The helical site considered here, on a DUF1311 domain-containing protein from Enterobacter, poses a problem of mixed chemistry. Hydrophobic side chains lie among acidic and basic ones, so a binder must cover the former without stranding charges away from water and partners. The effects on binding described below, like the structures, were inferred by computation and never observed.

Target sequence: MKVIYQKIYTIIESRNVPDVAKNFELAQKSWLVSRENWCDVQGFMIGSPMYSVFRMDMNISRVDDLNDLLDQIQN

Starting antibody Fv, numbered sequentially along each chain: VH: EVQLVESGGGLVQPGGSLRLSCAASGFTISDGPMHWVRKAPGKGLEWVARIDIGKGRTRYADSVKGRFTISADTSKNTAYLQMNSLRAEDTAVYYCSRLDFGPYGVKEYWGQGTLVTVSS VL: DIQMTQSPSSLSASVGDRVTITCRASQDVEDALAWYQEKPGKAPKLLIYSASFLESGVPSRFSGSRSGTDFTLTISSLQPEDFATYYCQQLLGRQDTFGQGTKVEIK

Modelled complex:
Amino acid sequence: MKVIYQKIYTIIESRNVPDVAKNFELAQKSWLVSRENWCDVQGFMIGSPMYSVFRMDMNISRVDDLNDLLDQIQN
Amino acid sequence: EVQLVESGGGLVQPGGSLRLSCAASGFTISDGPMHWVRKAPGKGLEWVARIDIGKGRTRYADSVKGRFTISADTSKNTAYLQMNSLRAEDTAVYYCSRLDFGPYGVKEYWGQGTLVTVSS
Amino acid sequence: DIQMTQSPSSLSASVGDRVTITCRASQDVEDALAWYQEKPGKAPKLLIYSASFLESGVPSRFSGSRSGTDFTLTISSLQPEDFATYYCQQLLGRQDTFGQGTKVEIK
Repeated sequence: MKVIYQKIYTIIESRNVPDVAKNFELAQKSWLVSRENWCDVQGFMIGSPMYSVFRMDMNISRVDDLNDLLDQIQN
Repeated sequence: EVQLVESGGGLVQPGGSLRLSCAASGFTISDGPMHWVRKAPGKGLEWVARIDIGKGRTRYADSVKGRFTISADTSKNTAYLQMNSLRAEDTAVYYCSRLDFGPYGVKEYWGQGTLVTVSS
Repeated sequence: DIQMTQSPSSLSASVGDRVTITCRASQDVEDALAWYQEKPGKAPKLLIYSASFLESGVPSRFSGSRSGTDFTLTISSLQPEDFATYYCQQLLGRQDTFGQGTKVEIK
């Protein structure tokens, strides 16, 4: 996830749009907090190993969304 | 009962085209990603393509980009792989597959495979 | 794109041996890694998901572990039915790339 985030951030920064770059950073930070909170709720409700599967599925989905964003901004 | 059935394999000349089908039963293909994976003679497994119908998203291996197109028809619960500009190195058994992550476990489904031979 | 470097490409072992196969990811894939067994003429079979969790019906002699970008499949006591080719696959990147495979043969 860090590599795809860094690629997108570098492109946004190179376009001299500092407010957009800040919002992208805040969006990713907020998503990481949300993931941890959701995983804590799921861990209480369903337990391991399903907690680990749920966390992994969230990460896969987020990286795929970030790859869509990368494709949009590279065009 | 979950089942994936590939069809449409055969012998084709280099530069030719072929369309593979993956008919699914026991689940709805739009609920998650579908994949194509191939195994060439004397080589390892190679991931080929993914479609996530619900998100309108496709992904391709670099080896097939621009030549292969993954698609689906939800009314037939079937995924497709359109293969154009075929090369000898595309000769393989082609599998469709699904790997579902859920709150109660992981479910894995594969078809039986369909052979594509690209030869003069 | 994320490359998976699997080693060794092949190995010979005896029944009862401890077998270790490794995959290294070119970038962090977190726990989004699966291990598969493939036998001639059959579709691959999932063994390990989320780096370390055993799929239902898979014998407990199979295990997976992660250290950063390094992943290990271990067979604690090799059985006759374990002669096969083994693959890792990462599931985090844009492409769902496999390792090159490890063929396990009887000595």

Initially, heavy-chain R50, R57 and R59 faced the acidic stretch around target D64, while heavy-chain F101 and light-chain A32 and L92 covered the region of target M56 and I60. Each variant was built on, and compared with, the best design so far, called the incumbent.

## Variant 1: CDR-H1

Heavy-chain G32R was predicted to improve binding and became the incumbent. The glycine had made no steady contact, whereas arginine formed a salt bridge with target D57, probably supplying the gain. Heavy-chain F101 also gained contact with target I60.

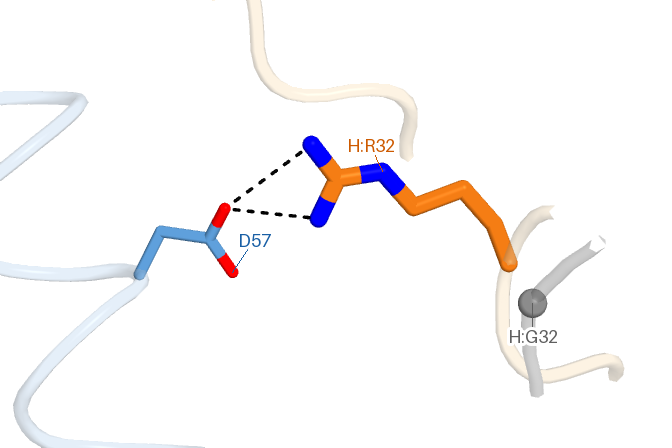
Heavy-chain G32R and target D57, with the old side chain gray, the new one orange and target residues blue. Each close-up shows one of several predicted models, with close polar atoms joined by dashes; some don't hold up in repeat predictions, and the text doesn't count them.

## Variant 2: CDR-H2 and CDR-L2

Heavy-chain R50Y + light-chain S50Q came out far behind in the prediction, without a reliable binding pose. The arginine had paired with target D64, and the serine had rested against target M56. Lost charge pairing or crowding by glutamine could each have been responsible.

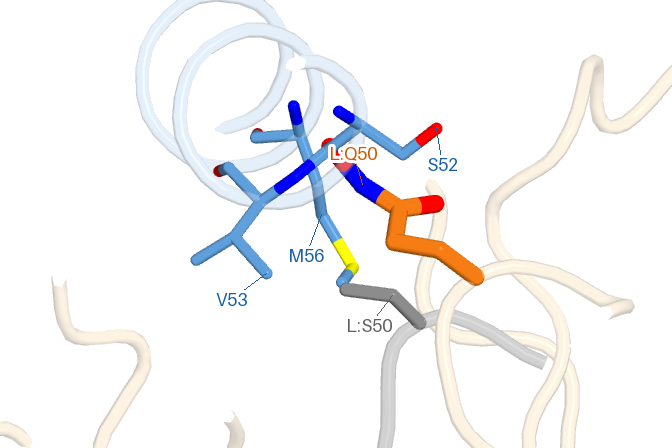
Light-chain S50Q with target S52, V53 and M56.

## Variant 3: CDR-H3 and CDR-L3

Heavy-chain E108A + light-chain Q95D left predicted binding essentially unchanged and was not retained. Neither position engaged the target steadily before or after, which probably explains the tolerance.

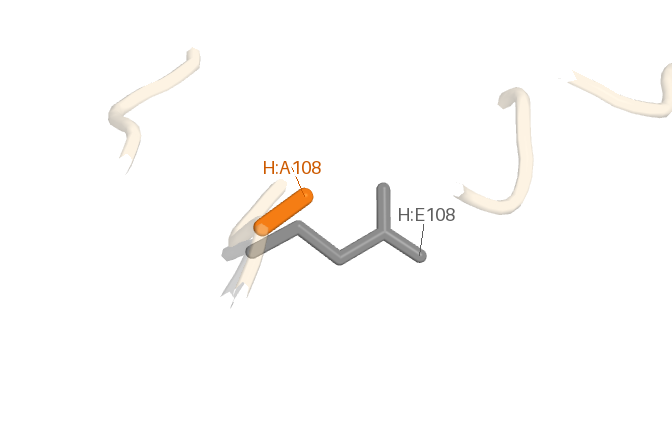
Heavy-chain E108A, with no target residue near enough to draw.

## Variant 4: CDR-L1

With light-chain E30D + A32V, the modelled interaction got stronger, and both mutations were kept. The shorter acid exchanged a hydrogen bond to target N59 for salt bridges with target R35 and R55, and light-chain D31 also paired with R55. Valine retained alanine's contact with target M56 and added I60. Charge pairing and hydrophobic filling may both have contributed.

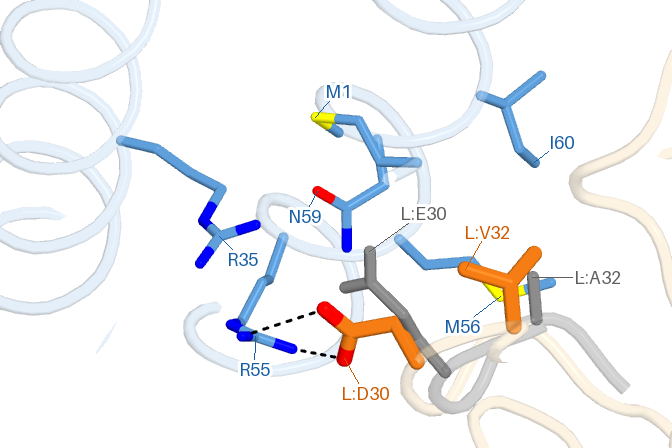
Light-chain E30D + A32V with target M1, R35, R55, M56, N59 and I60.

## Variant 5: CDR-H2 and light-chain framework

Heavy-chain R57M + light-chain Y49D was predicted to diminish binding sharply. Methionine still lay against target D64 and D68 but could not reproduce arginine's salt bridges to these residues and D65. Aspartate only grazed target V53, which tyrosine had covered. A nonpolar group among acids and a charge beside hydrophobic surface were both plausible liabilities.

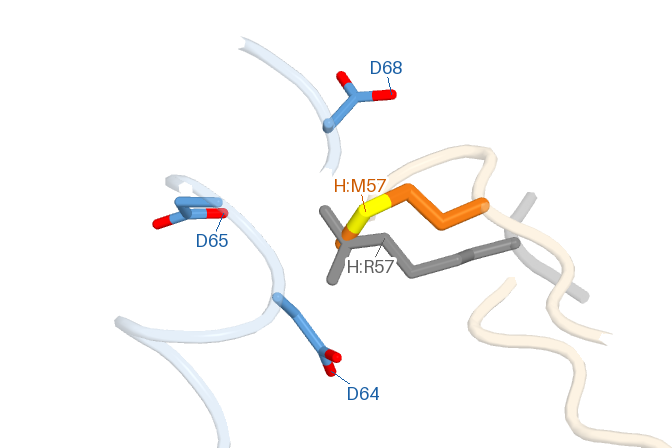
Heavy-chain R57M with target D64, D65 and D68.

## Variant 6: CDR-H2 and CDR-L3

Heavy-chain R50F + light-chain R94L was far inferior by the score, and its placement on the target was uncertain. The heavy-chain arginine had paired with target D64; the light-chain one had paired with target D71 and hydrogen-bonded to N67. Neither hydrophobic replacement could offer such interactions.

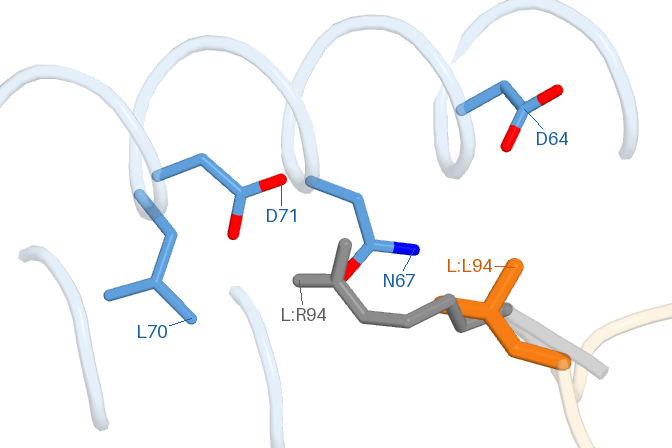
Light-chain R94L, laid onto the earlier design's pose, with target D64, N67, L70 and D71.

## Variant 7: CDR-H2 and CDR-H3

The modelled interaction got weaker with heavy-chain K55Y + V106I. Lysine had hydrogen-bonded to target S61 and paired with D65, both of which tyrosine scarcely reached. At heavy-chain position 106, contact shifted from target V53 to M56. The lost polar interactions were a plausible, though unisolated, cause.

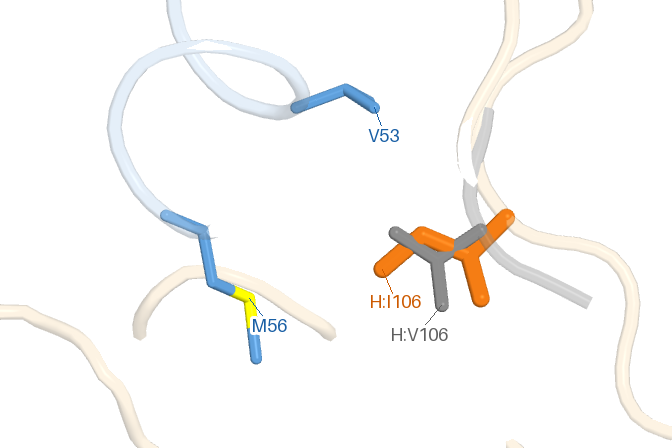
Heavy-chain V106I with target V53 and M56.

## Variant 8: CDR-H3 and CDR-L2

Heavy-chain F101L + light-chain F53Y was predicted to impair binding. Leucine preserved contact with target M56 and D57 but lost V53, as did heavy-chain V106. Tyrosine met target S52 just as phenylalanine had. Poorer coverage of the hydrophobic patch therefore seemed the likelier explanation.

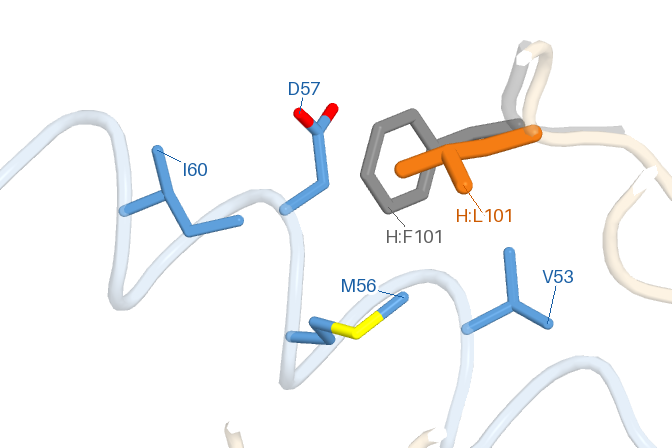
Heavy-chain F101L with target V53, M56, D57 and I60.

## Variant 9: CDR-L1

Light-chain Q27L + D30V fell far behind the incumbent in the prediction. Leucine loosened glutamine's contact with target V3, and valine forfeited aspartate's salt bridges to target R35 and R55. Leaving those arginines without this partner may have accounted for much of the decline.

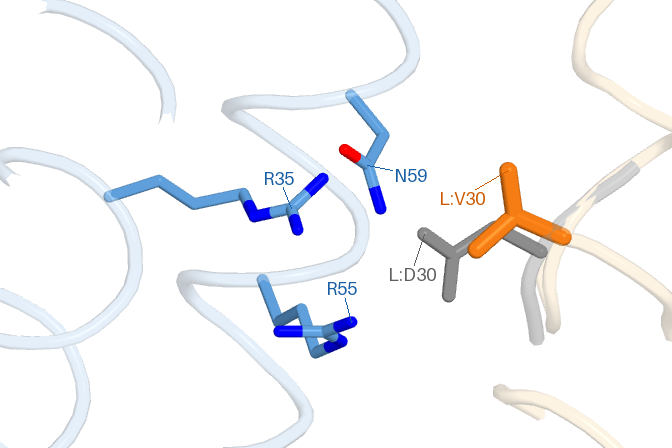
Light-chain D30V with target R35, R55 and N59.

## Variant 10: CDR-H3 and CDR-L3

For heavy-chain G105S + light-chain L91R, the modelled interaction got much weaker. Glycine had skirted target P49 and V53, while serine made no steady contact. Arginine brought a charge near target I60, where leucine had lightly met M56 and I60. Heavy-chain F101 lost target M56 and gained M50, suggesting a displaced loop.

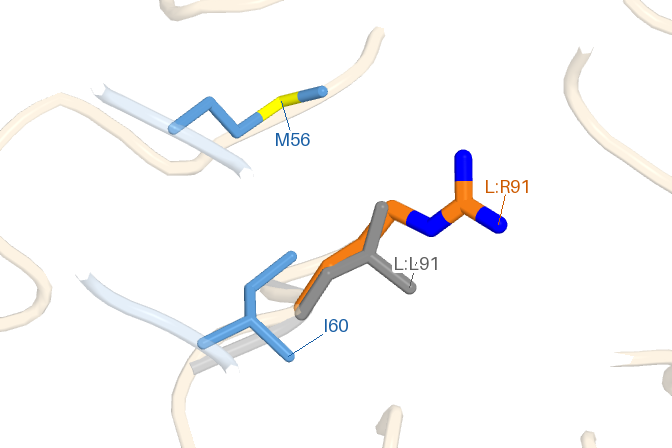
Light-chain L91R with target M56 and I60.

## Variant 11: CDR-L1 and CDR-L3

Light-chain Q27D + L92F was inferior by the score. Aspartate largely gave up glutamine's contact with target V3. Phenylalanine kept leucine's contact with target V63 but traded N59 for M1, and light-chain R94 lost its hydrogen bond to target N67. The bulkier ring may have unsettled its loop.

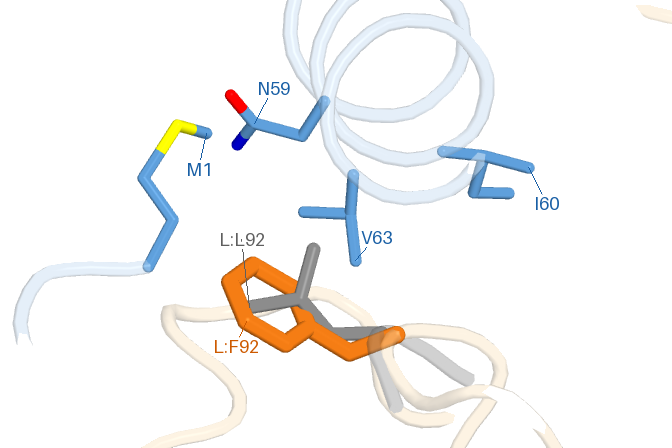
Light-chain L92F with target M1, N59, I60 and V63.

## Variant 12: CDR-H3

Heavy-chain G105R was predicted to impair binding severely. Glycine's marginal contacts with target P49 and V53 disappeared, and arginine found no steady partner. Such small contact changes did not explain the decline; the loop may have needed glycine's compactness or backbone freedom.

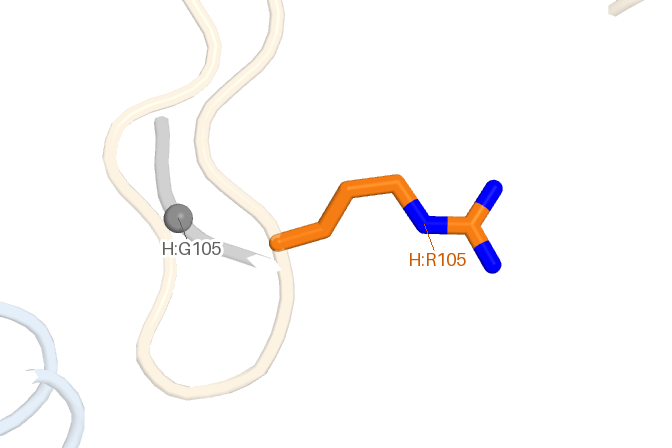
Heavy-chain G105R, with the old binder laid onto the new pose and no target residue near enough to draw.

## Variant 13: CDR-H2 and light-chain framework

Heavy-chain R57N + light-chain Y49W came out ahead in the prediction and became the incumbent. Asparagine replaced arginine's salt bridges with hydrogen bonds to target D64 and D68, while heavy-chain K55 gained a salt bridge to D64. Tryptophan extended tyrosine's coverage of target V53 to P49 and S52, although light-chain D30 lost its pairing with target R35. Credit could not be divided, but in this combination heavy-chain position 57 did not need a positive charge.

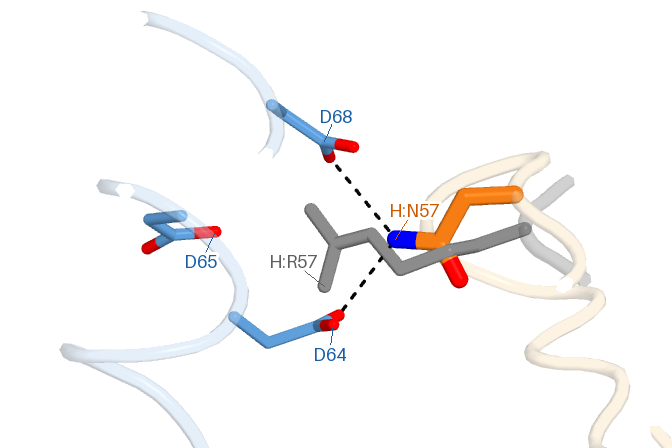
Heavy-chain R57N with target D64, D65 and D68.

## Variant 14: CDR-L1

Light-chain D30R was predicted to diminish binding greatly, and no dependable pose emerged. Aspartate had paired with target R55, so the reversal probably turned attraction into repulsion. Made alone, this mutation supported a preference for an acid here.

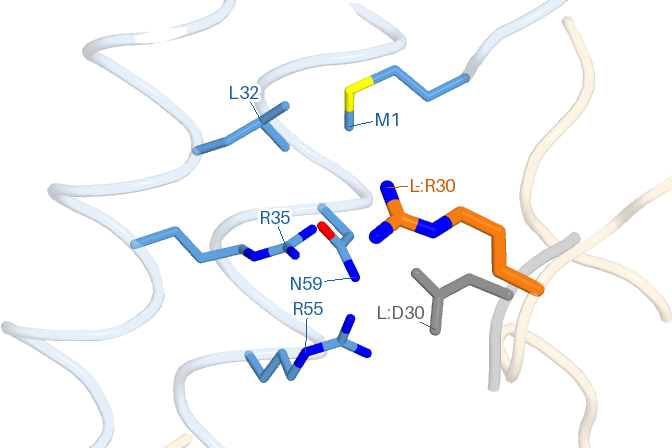
Light-chain D30R, laid onto the earlier design's pose, with target M1, L32, R35, R55 and N59.

## Variant 15: CDR-H3 and CDR-L3

Heavy-chain G105F + light-chain R94L came out far behind in the prediction and could not be placed reliably. Phenylalanine added bulk where glycine had brushed target M50 and V53, while leucine removed the group that bonded to target N67 and D71. Either change might have sufficed.

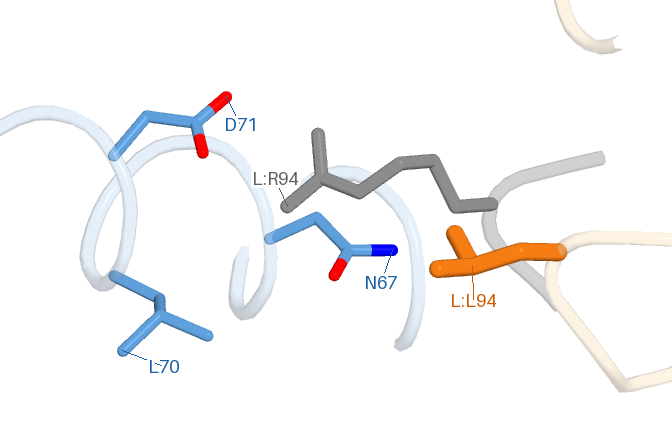
Light-chain R94L with target N67, L70 and D71.

## Variant 16: CDR-L3

Light-chain L92V made the modelled interaction much weaker. Valine kept target V63 and gained a backbone hydrogen bond to N67, but no longer reached N59. As with phenylalanine here, light-chain R94 lost its hydrogen bond to target N67, suggesting that leucine's shape helped position the loop.

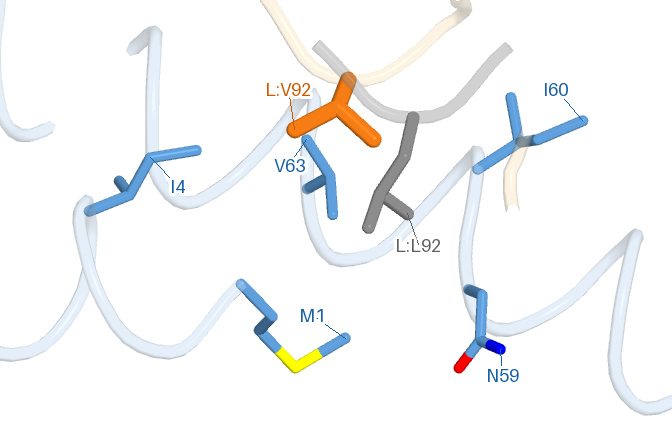
Light-chain L92V with target M1, I4, N59, I60 and V63.

## Variant 17: CDR-H2 and CDR-L3

Heavy-chain N57D + light-chain L92V was far inferior by the score, with its pose in doubt. Aspartate probably repelled target D64 and D68, to which asparagine had hydrogen-bonded. However, shortening the leucine beside target N59 and V63 had already been costly alone, so the acid's share remained unknown.

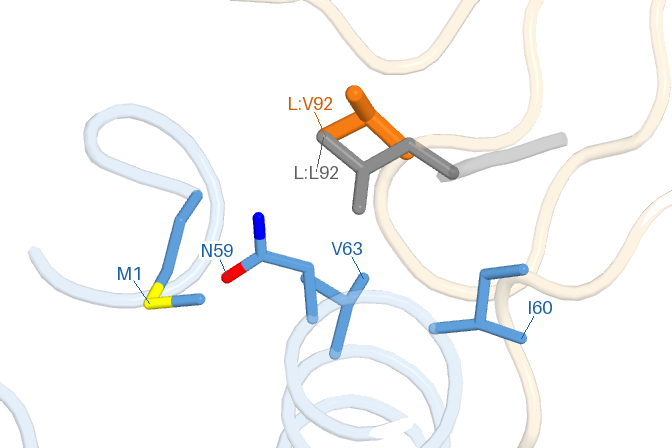
Light-chain L92V, laid onto the earlier design's pose, with target M1, N59, I60 and V63.

## What the predictions favored

The best design was variant 13, carrying heavy-chain G32R + R57N and light-chain E30D + A32V + Y49W. It came out far ahead of the start in the prediction, with a confidently modelled interface.

Final sequence: VH: EVQLVESGGGLVQPGGSLRLSCAASGFTISDRPMHWVRKAPGKGLEWVARIDIGKGNTRYADSVKGRFTISADTSKNTAYLQMNSLRAEDTAVYYCSRLDFGPYGVKEYWGQGTLVTVSS VL: DIQMTQSPSSLSASVGDRVTITCRASQDVDDVLAWYQEKPGKAPKLLIWSASFLESGVPSRFSGSRSGTDFTLTISSLQPEDFATYYCQQLLGRQDTFGQGTKVEIK

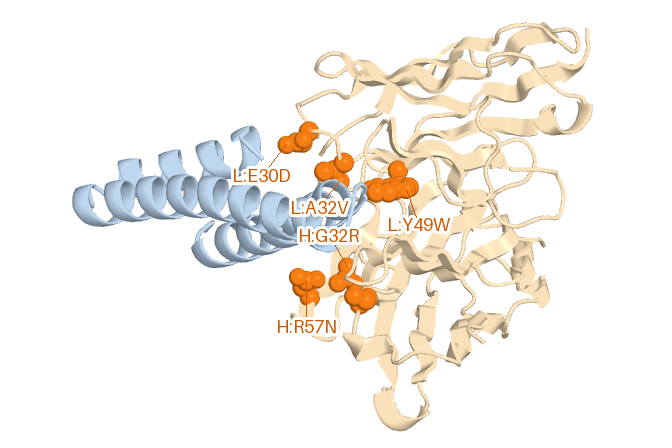
The final complex, with the target pale blue, the binder pale orange and side chains differing from the start as orange spheres.

The predictions favored matching each region of the site separately. Target D57 suited arginine at heavy-chain position 32, and the acids from target D64 to D71 were served by heavy-chain R50, K55, R59 and the neutral hydrogen-bond donor N57, together with light-chain R94. Target R55 called for the opposite charge, supplied by light-chain D30 and D31. The surface around target V53, M56, I60 and V63 suited closely fitted hydrophobic groups: heavy-chain F101 and light-chain V32, W49 and L92.

Single mutations argued most clearly against arginine at light-chain position 30 or heavy-chain position 105, and against shortening light-chain L92. With the lesser certainty of paired mutations, the predictions also disfavored other replacements of heavy-chain G105, hydrophobic or aromatic substitutes for the residues facing the target's charges, and new charges against its hydrophobic patch.